Biochemist: The starting design is a nanobody against a BMC domain-containing protein from Actinomycetes.

Target: MDPMSDKARIIQEFVPGKQVTLAHIIANADQQLFAKIGLMDKTAGSVAVLTLTPGEAAIIGGDIATKSSAVQLAYVDRFSGSLLLVGQLSDIETAVRDVVDTLRDVLGFTPAPITRT

Starting nanobody: EVQLVESGGGLVQPGGSLRLSCAASGRTVDDLSMAWFRQAPGQEREFVAGIIAGGTATLYADSVRGRFTNSRDNSKNTLYLQMNSLRAEDTAVYYCAATDSDEYVFLSLRKSYKYWGQGTLVTVSS

Predicted complex (target, then binder):
């Protein structure tokens, strides 16, 4: 029997203190939002906000997201673990799902539901 | 303490290319989040492109996305902006900006940046 396989499965399911605390998509953000973050020539698009614990995971989340689709990283905060993605809705949905799934499956994070407005 | 010096501006025809350089001193460019802003006469300074400290993730204004490429050369401690397919609307003074904050950065906000260069003029004229 392979007792290391059983132990590894148990250890990797969820790691305490690692979690996605927010995964939210604003499907139809308007010019006012983009202007407030300094993207003055952007009139429409989608935005995702993620908050990750520990805060250093924001870099990992940003890397996963920008490699998974054509989203761009507009904000990162390694202290709070927050990041903000901008892009088209389909790209944003792909990136957010990939971030949540990869953090859960590879790094043992507790996931959060992806919410939408 | 951080000083930024832009160069590479000039006169170019529409459809042409220029590469701007921003030489940094006082800190390594890899430790800085950096951006390019531009200001046309009578206009406010607007965001062009930004790059996050320690990484390659770059945010572009929609008006330049696909035409401009922002990149870092750590060996020369320099940020570059490769500008292709230039248009008359790209005429402006281009400023390099940087911040050494490692906790948070909104790449496209002017107030994120603590250090600024003197600017280099780009004129696109037919």
């Amino acid at each position: 029997m392979d007792p290391m396989s059983d132990k590894a499965r148990i250890i990797q399911e969820f790691v305490p203190g690692k979690q996605v605390t927010l995964a939210h998509i604003i499907a139809n953000a308007d010019q006012q939002l983009f202007a407030k973050i300094g993207l003055m020539d952007k009139t429409a698009g989608s935005v995702a906000v993620l908050t990750l614990t520990p805060g250093e995971a924001a870099i990992i989340g940003g890397d996963i997201a920008t490699k998974s689709s054509a989203v761009q990283l507009a904000y990162v905060d390694r202290f709070s673990g927050s990041l903000l993605l901008v892009g088209q809705l389909s790209d944003i949905e792909t990136a957010v799902r990939d971030v949540v799934d990869t953090l859960r499956d590879v790094l043992g994070f507790t996931p959060a539901p992806i919410t939408r407005t | 303490e951080v000083q930024l010096v832009e160069s590479g501006g000039g006169l170019v025809q529409p459809g042409g290319s220029l590469r701007l350089s921003c030489a940094a001193s006082g800190r390594t460019v890899d430790d800085l989040s950096m951006a390019w802003f531009r200001q046309a006469p009578g206009q406010e300074r607007e965001f062009v492109a930004g790059i996050i400290a320690g990484g390659t993730a770059t945010l572009y204004a929609d008006s330049v996305r696909g035409r401009f490429t922002n990149s870092r050369d750590n060996s020369k401690n320099t940020l570059y902006l490769q500008m292709n397919s230039l248009r008359a609307e790209d005429t402006a003074v281009y400023y390099c900006a940087a911040t050494d904050s490692d906790e948070y950065v909104f790449l496209s906000l002017r107030k994120s940046y603590k250090y600024w260069g003197q600017g280099t003029l780009v004129t696109v004229s037919s």

How does it sit?

Structural biologist: The structures and binding effects are all predictions, not measurements, and may be mistaken. Numbering each chain sequentially, the binder's CDR3 runs along a target strand, with Glu103, Val105 and Leu107 making backbone hydrogen bonds to target Arg78, Val76 and Ala74. CDR3 also reaches target Ile37, in a helix, and the loop after it. CDR2 rests against the strand, while binder framework residues add polar contacts, including a salt bridge from Asp62 to target Lys42.

Biochemist: The first trial changes binder Phe106 to Arg. What happens?

Structural biologist: Phe106 lies against target Ile37 and Tyr75. With arginine, predicted binding is far weaker, and no reliable pose emerges. A charged side chain probably suits this hydrophobic patch poorly.

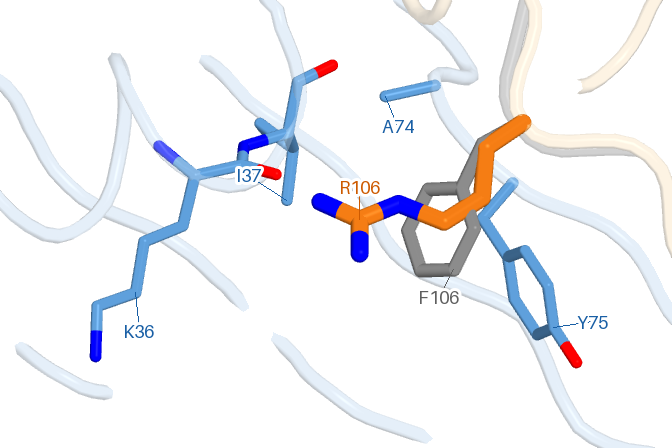
Phe106 to Arg overlaid on the earlier pose, with the old side chain gray, the new one orange, and target residues including Ile37 and Tyr75 blue. Only one of the repeated predictions is pictured each time, with dashes for its possible hydrogen bonds; the text goes by what most predictions agree on, which may be fewer bonds.

Biochemist: What about Leu59 to Phe in the binder's CDR2?

Structural biologist: Leu59 touches target Leu39, Gln72 and Ala74. The mutant scores far below the start and cannot be placed with confidence. The ring may be too bulky for this spot between the target's loop and strand.

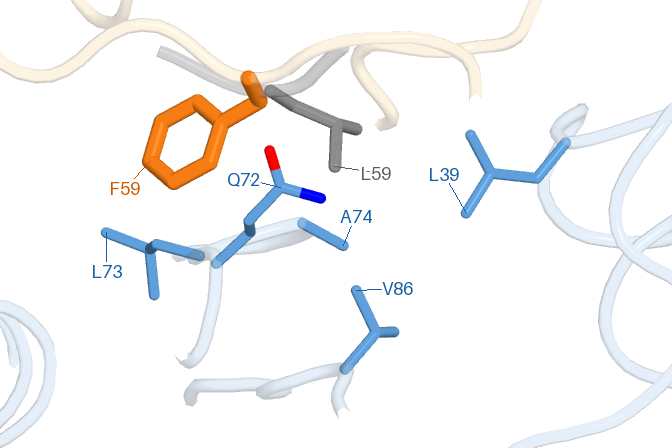
Leu59 to Phe overlaid on the earlier pose, near target Leu39, Gln72 and Ala74.

Biochemist: And binder Phe106 to Lys?

Structural biologist: This again replaces the ring against target Ile37 and Tyr75, and is expected to reduce affinity greatly. The pose is uncertain, but lysine presumably brings an unwelcome charge and no flat packing surface.

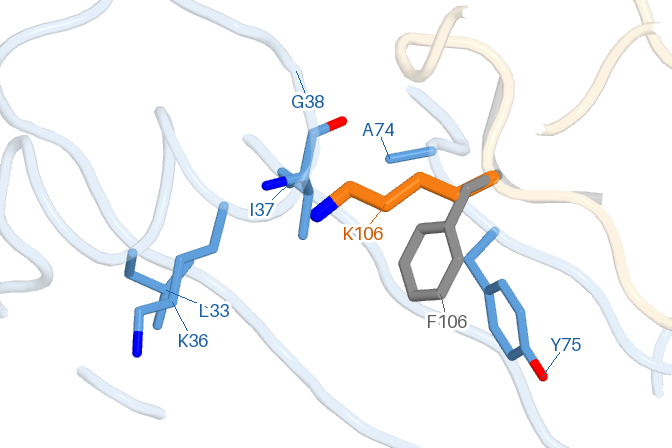
Phe106 to Lys overlaid on the earlier pose, near target Lys36, Ile37 and Tyr75.

Biochemist: How does binder Ala57 to Asp fare?

Structural biologist: Ala57, in CDR2, rests on target Leu73. Predicted affinity is much lower, with no dependable pose. Pressing a carboxylate against leucine would likely strip away its water without offering a polar partner.

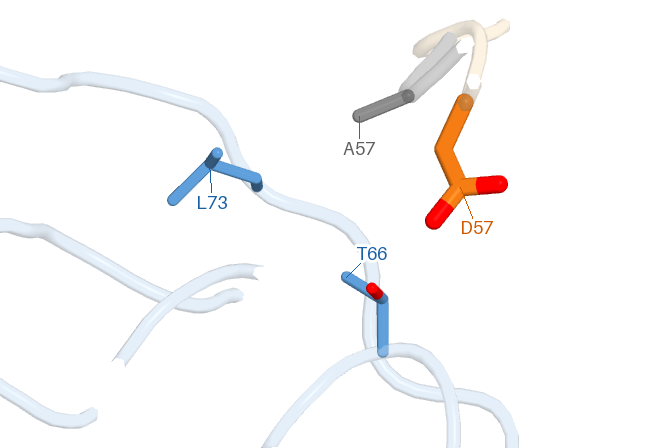
Ala57 to Asp overlaid on the earlier pose, near target Thr66 and Leu73.

Biochemist: What does Leu107 to Phe do in CDR3?

Structural biologist: Leu107 pairs with target Ala74 through its backbone. Predicted binding is about the same, so leucine stays. The phenylalanine keeps that bond and touches target Leu73, Ala74 and Val76, while binder Ile52 gains contact with target Ile59. The added contacts bring no evident benefit.

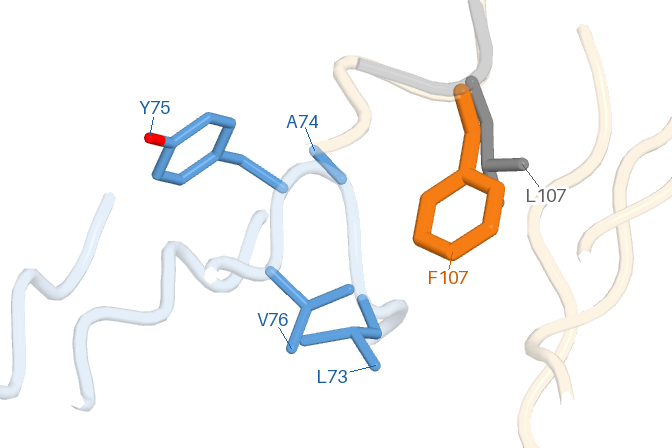
Leu107 to Phe beside the target strand from Leu73 to Val76.

Biochemist: And changing binder Phe106 to Asp?

Structural biologist: The ring on target Ile37 and Tyr75 gives way to a short acid. This scores far below the start and yields no trustworthy pose. Since either charge fares badly, losing the ring's packing is a plausible common cause.

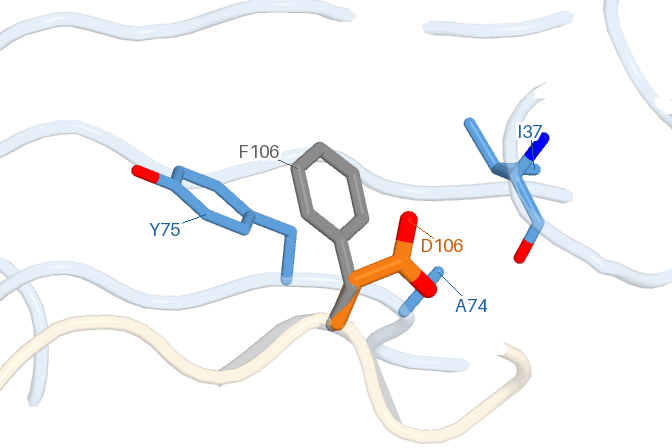
Phe106 to Asp overlaid on the earlier pose, near target Ile37, Ala74 and Tyr75.

Biochemist: What about Ser33 to Asn in the binder's CDR1?

Structural biologist: Ser33 has no consistent contact with the target. Predicted binding is stronger with the mutation, so this becomes the working design. Asn33 makes no lasting contact either, although binder Leu109 now reaches target Gly38. An indirect effect on loop shape is possible, but the contacts do not establish why it helps.

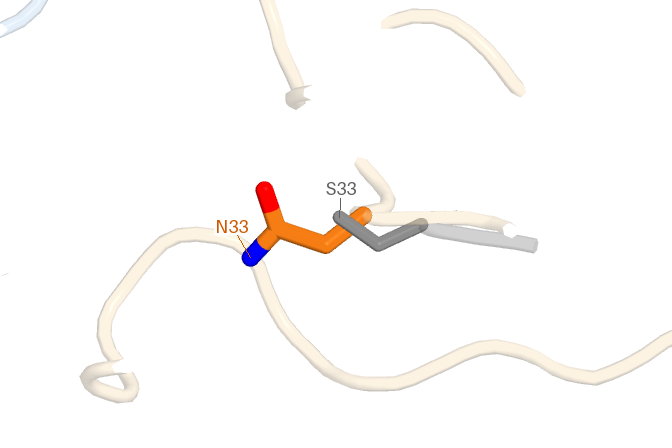
Ser33 to Asn, with no target residue near enough to draw.

Biochemist: Next is Ser108 to Ala in CDR3. What does the serine do?

Structural biologist: It hydrogen-bonds to the backbone of target Ile37 and lies against Gly38 and Leu39. The mutation is predicted to boost binding and is carried forward. Alanine loses the hydrogen bond but keeps both packing contacts. Perhaps that bond does not repay the cost of taking a hydroxyl out of water.

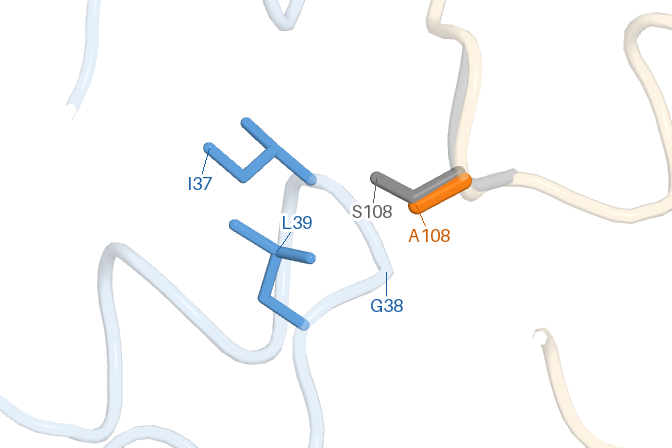
Ser108 to Ala beside target Ile37, Gly38 and Leu39.

Biochemist: How about binder Val105 to Tyr?

Structural biologist: Val105 pairs backbone to backbone with target Val76. Tyrosine scores far below the working design. It keeps that bond and even adds packing against Val76, so the contacts do not explain the drop. Valine's branched side chain may be better at holding this stretch in a strand-like shape.

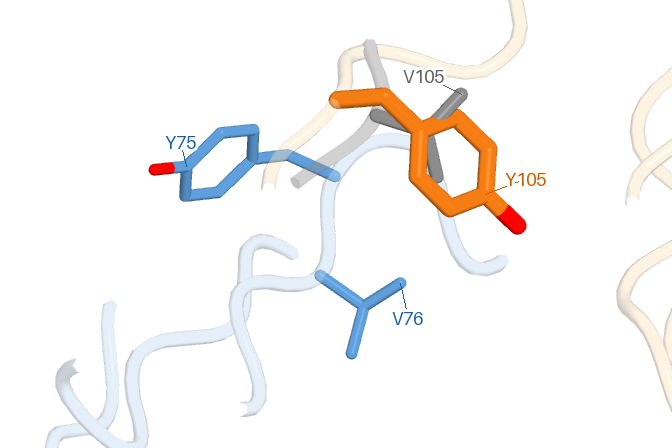
Val105 to Tyr beside target Tyr75 and Val76.

Biochemist: What happens with binder Phe106 to Leu?

Structural biologist: Here the ring against target Ile37 and Tyr75 becomes a smaller hydrophobic group. Predicted affinity is lower. Leucine still touches both residues, which suggests that hydrophobicity alone is insufficient and a broad aromatic face fits them better.

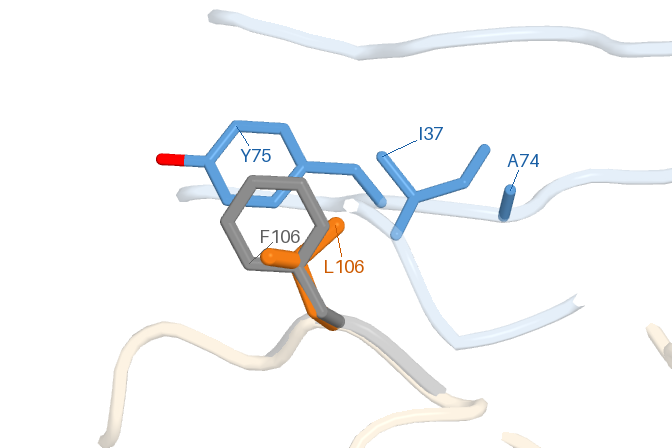
Phe106 to Leu beside target Ile37, Ala74 and Tyr75.

Biochemist: And Tyr104 to Val in CDR3?

Structural biologist: Tyr104 sits against target Tyr75 and Asp77. The change is predicted to diminish binding. Valine retains both neighbors, but may cover them less fully while offering nothing in compensation.

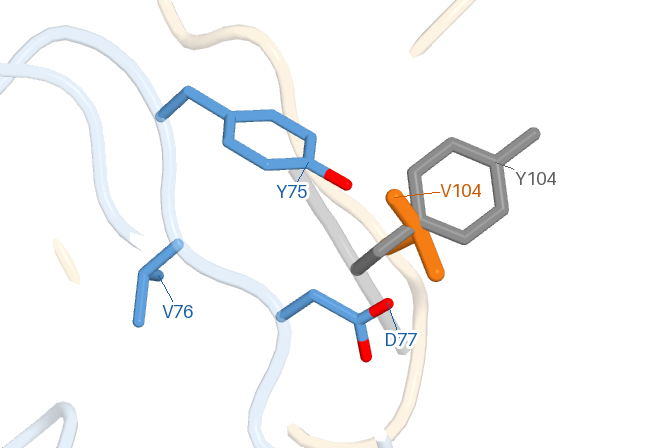
Tyr104 to Val beside target Tyr75, Val76 and Asp77.

Biochemist: What about binder Tyr104 to Pro?

Structural biologist: The tyrosine's partners are again target Tyr75 and Asp77. Proline is expected to enhance affinity, and it joins Asn33 and Ala108 in the working design. It touches the same residues as tyrosine and valine, so the gain may come from its ring restricting the backbone, preparing the adjoining stretch to pair with the target strand.

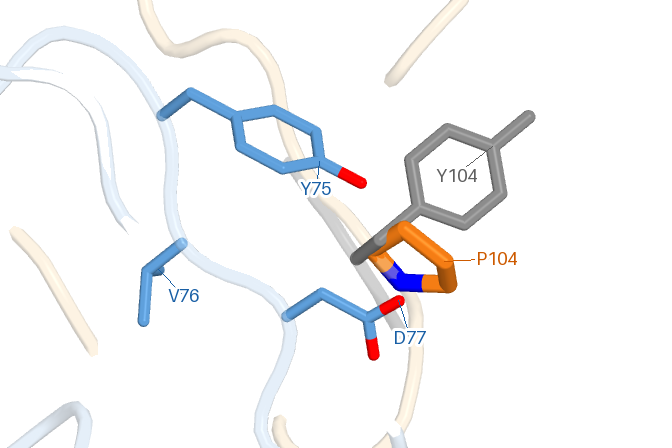
Tyr104 to Pro beside target Tyr75, Val76 and Asp77.

Biochemist: How does binder Leu107 to Phe behave in this background?

Structural biologist: Leu107 still has its backbone bond to target Ala74. Predicted affinity is essentially unchanged, and the mutation is not kept. Phenylalanine preserves the bond and lies along target Leu73 through Val76. Binder Ile52 gains contact with target Ile59 and Val76, while target Arg78 trades a hydrogen bond with binder Ala53 for one with binder Ser101. The interface seems to rearrange without a net gain.

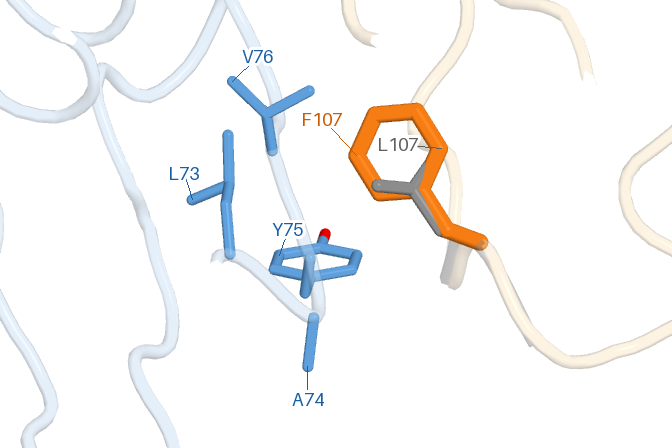
Leu107 to Phe beside target Leu73, Ala74, Tyr75 and Val76.

Biochemist: And binder Phe106 to Ile?

Structural biologist: Isoleucine replaces the ring touching target Ile37 and Tyr75. Predicted binding is much weaker, and no convincing pose is found. Isoleucine branches closer to the backbone than leucine does, which may make it a still poorer substitute for the ring.

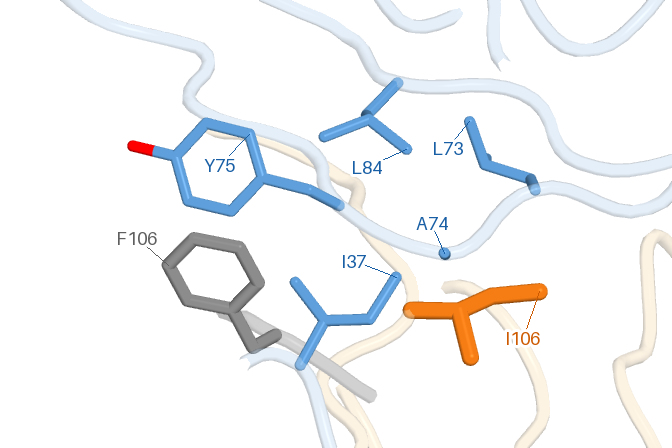
Phe106 to Ile overlaid on the earlier pose, near target Ile37, Tyr75 and Leu84.

Biochemist: What does binder Leu59 to Phe do in the current working design?

Structural biologist: Leu59 still contacts target Leu39, Gln72 and Ala74. The mutant scores below the working design. This time there is a pose, in which the ring keeps those partners and adds target Leu73 and Val86, and binder Ile52 reaches target Ile59. However, binder Phe47 loses target Leu39, and binder Ser63 loses its hydrogen bonds to target Asp41. The larger ring may push the framework away from the target loop.

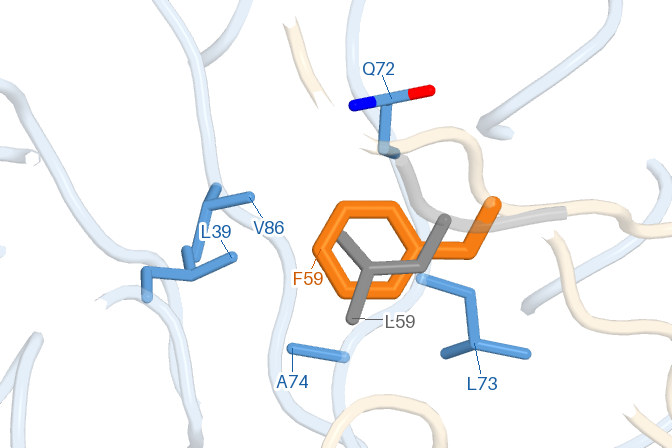
Leu59 to Phe among target Leu39, Gln72, Leu73, Ala74 and Val86.

Biochemist: What about binder Ala108 to Leu?

Structural biologist: Ala108 lies against target Gly38 and Leu39. The mutation is expected to reduce affinity sharply. Leucine keeps only Leu39, and binder Phe47, Ala53 and Ala57 lose their respective contacts with target Leu39, Arg78 and Leu73. Binder Thr56 gains hydrogen bonds to target Asp63 and Lys67, and binder Ile52 meets target Ile59. Leucine probably lacks room here and shifts the whole nanobody.

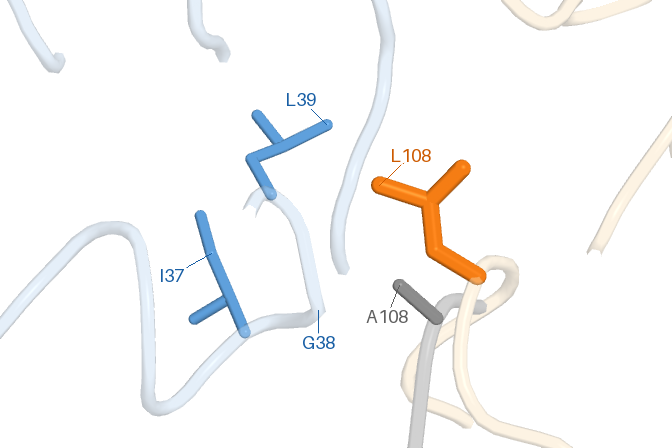
Ala108 to Leu beside target Ile37, Gly38 and Leu39.

Biochemist: And Thr56 to Tyr in CDR2?

Structural biologist: In the working design, Thr56 makes no persistent target contact. Predicted binding hardly changes, so threonine stays. Tyrosine finds no stable partner either, and probably remains exposed to solvent.

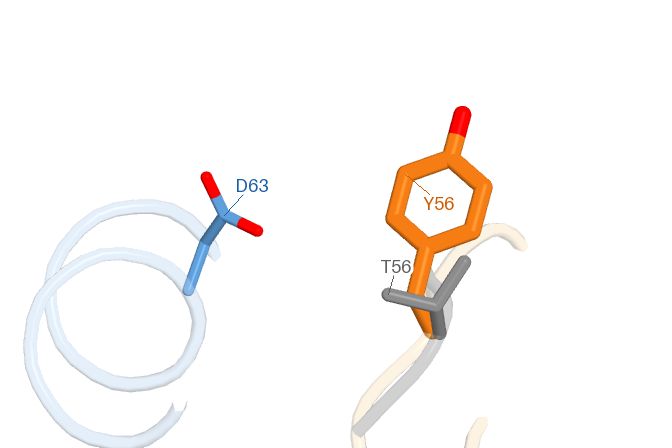
Thr56 to Tyr near target Asp63.

Biochemist: Which design comes out best overall?

Structural biologist: The nanobody combining Ser33 to Asn, Tyr104 to Pro and Ser108 to Ala. Its predicted binding is far stronger than the start's, and its interface is modelled with confidence.

Final nanobody: EVQLVESGGGLVQPGGSLRLSCAASGRTVDDLNMAWFRQAPGQEREFVAGIIAGGTATLYADSVRGRFTNSRDNSKNTLYLQMNSLRAEDTAVYYCAATDSDEPVFLALRKSYKYWGQGTLVTVSS

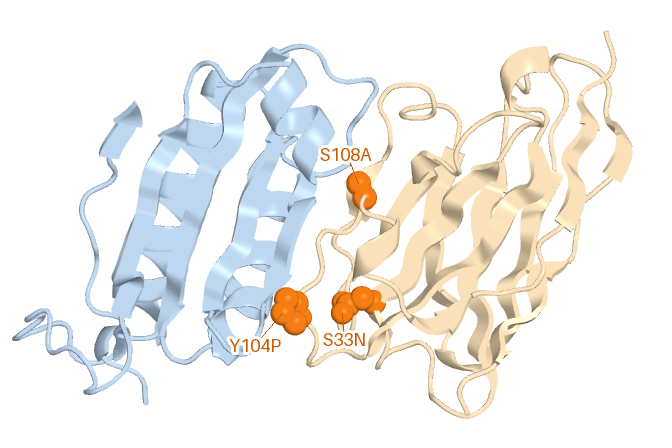
The final complex, with the target pale blue, the binder pale orange, and side chains that differ from the start as orange spheres.

Biochemist: So what does this target want from a binder?

Structural biologist: The predictions favor a CDR3 that pairs with the target strand through the backbones of binder Val105 and Leu107. Valine is much preferred to tyrosine at 105, whereas 107 accepts leucine or phenylalanine. Between them, binder Phe106 supplies an aromatic face to target Ile37 and Tyr75, and every replacement tried, charged or aliphatic, lowers predicted affinity.

On either side, the predictions favor a rigid proline at binder position 104 and a small, nonpolar alanine at 108, against target Gly38 and Leu39. Binder Asn33 also helps, apparently indirectly. In CDR2, they favor keeping Ala57 against target Leu73 and Leu59 between the target's loop and strand, with the framework's polar contacts to target Asp41, Lys42 and Gln72 intact.

They argue against an acid at binder position 57, either charge at 106, and extra bulk at 59, 105 or 108, even where a larger side chain creates new contacts.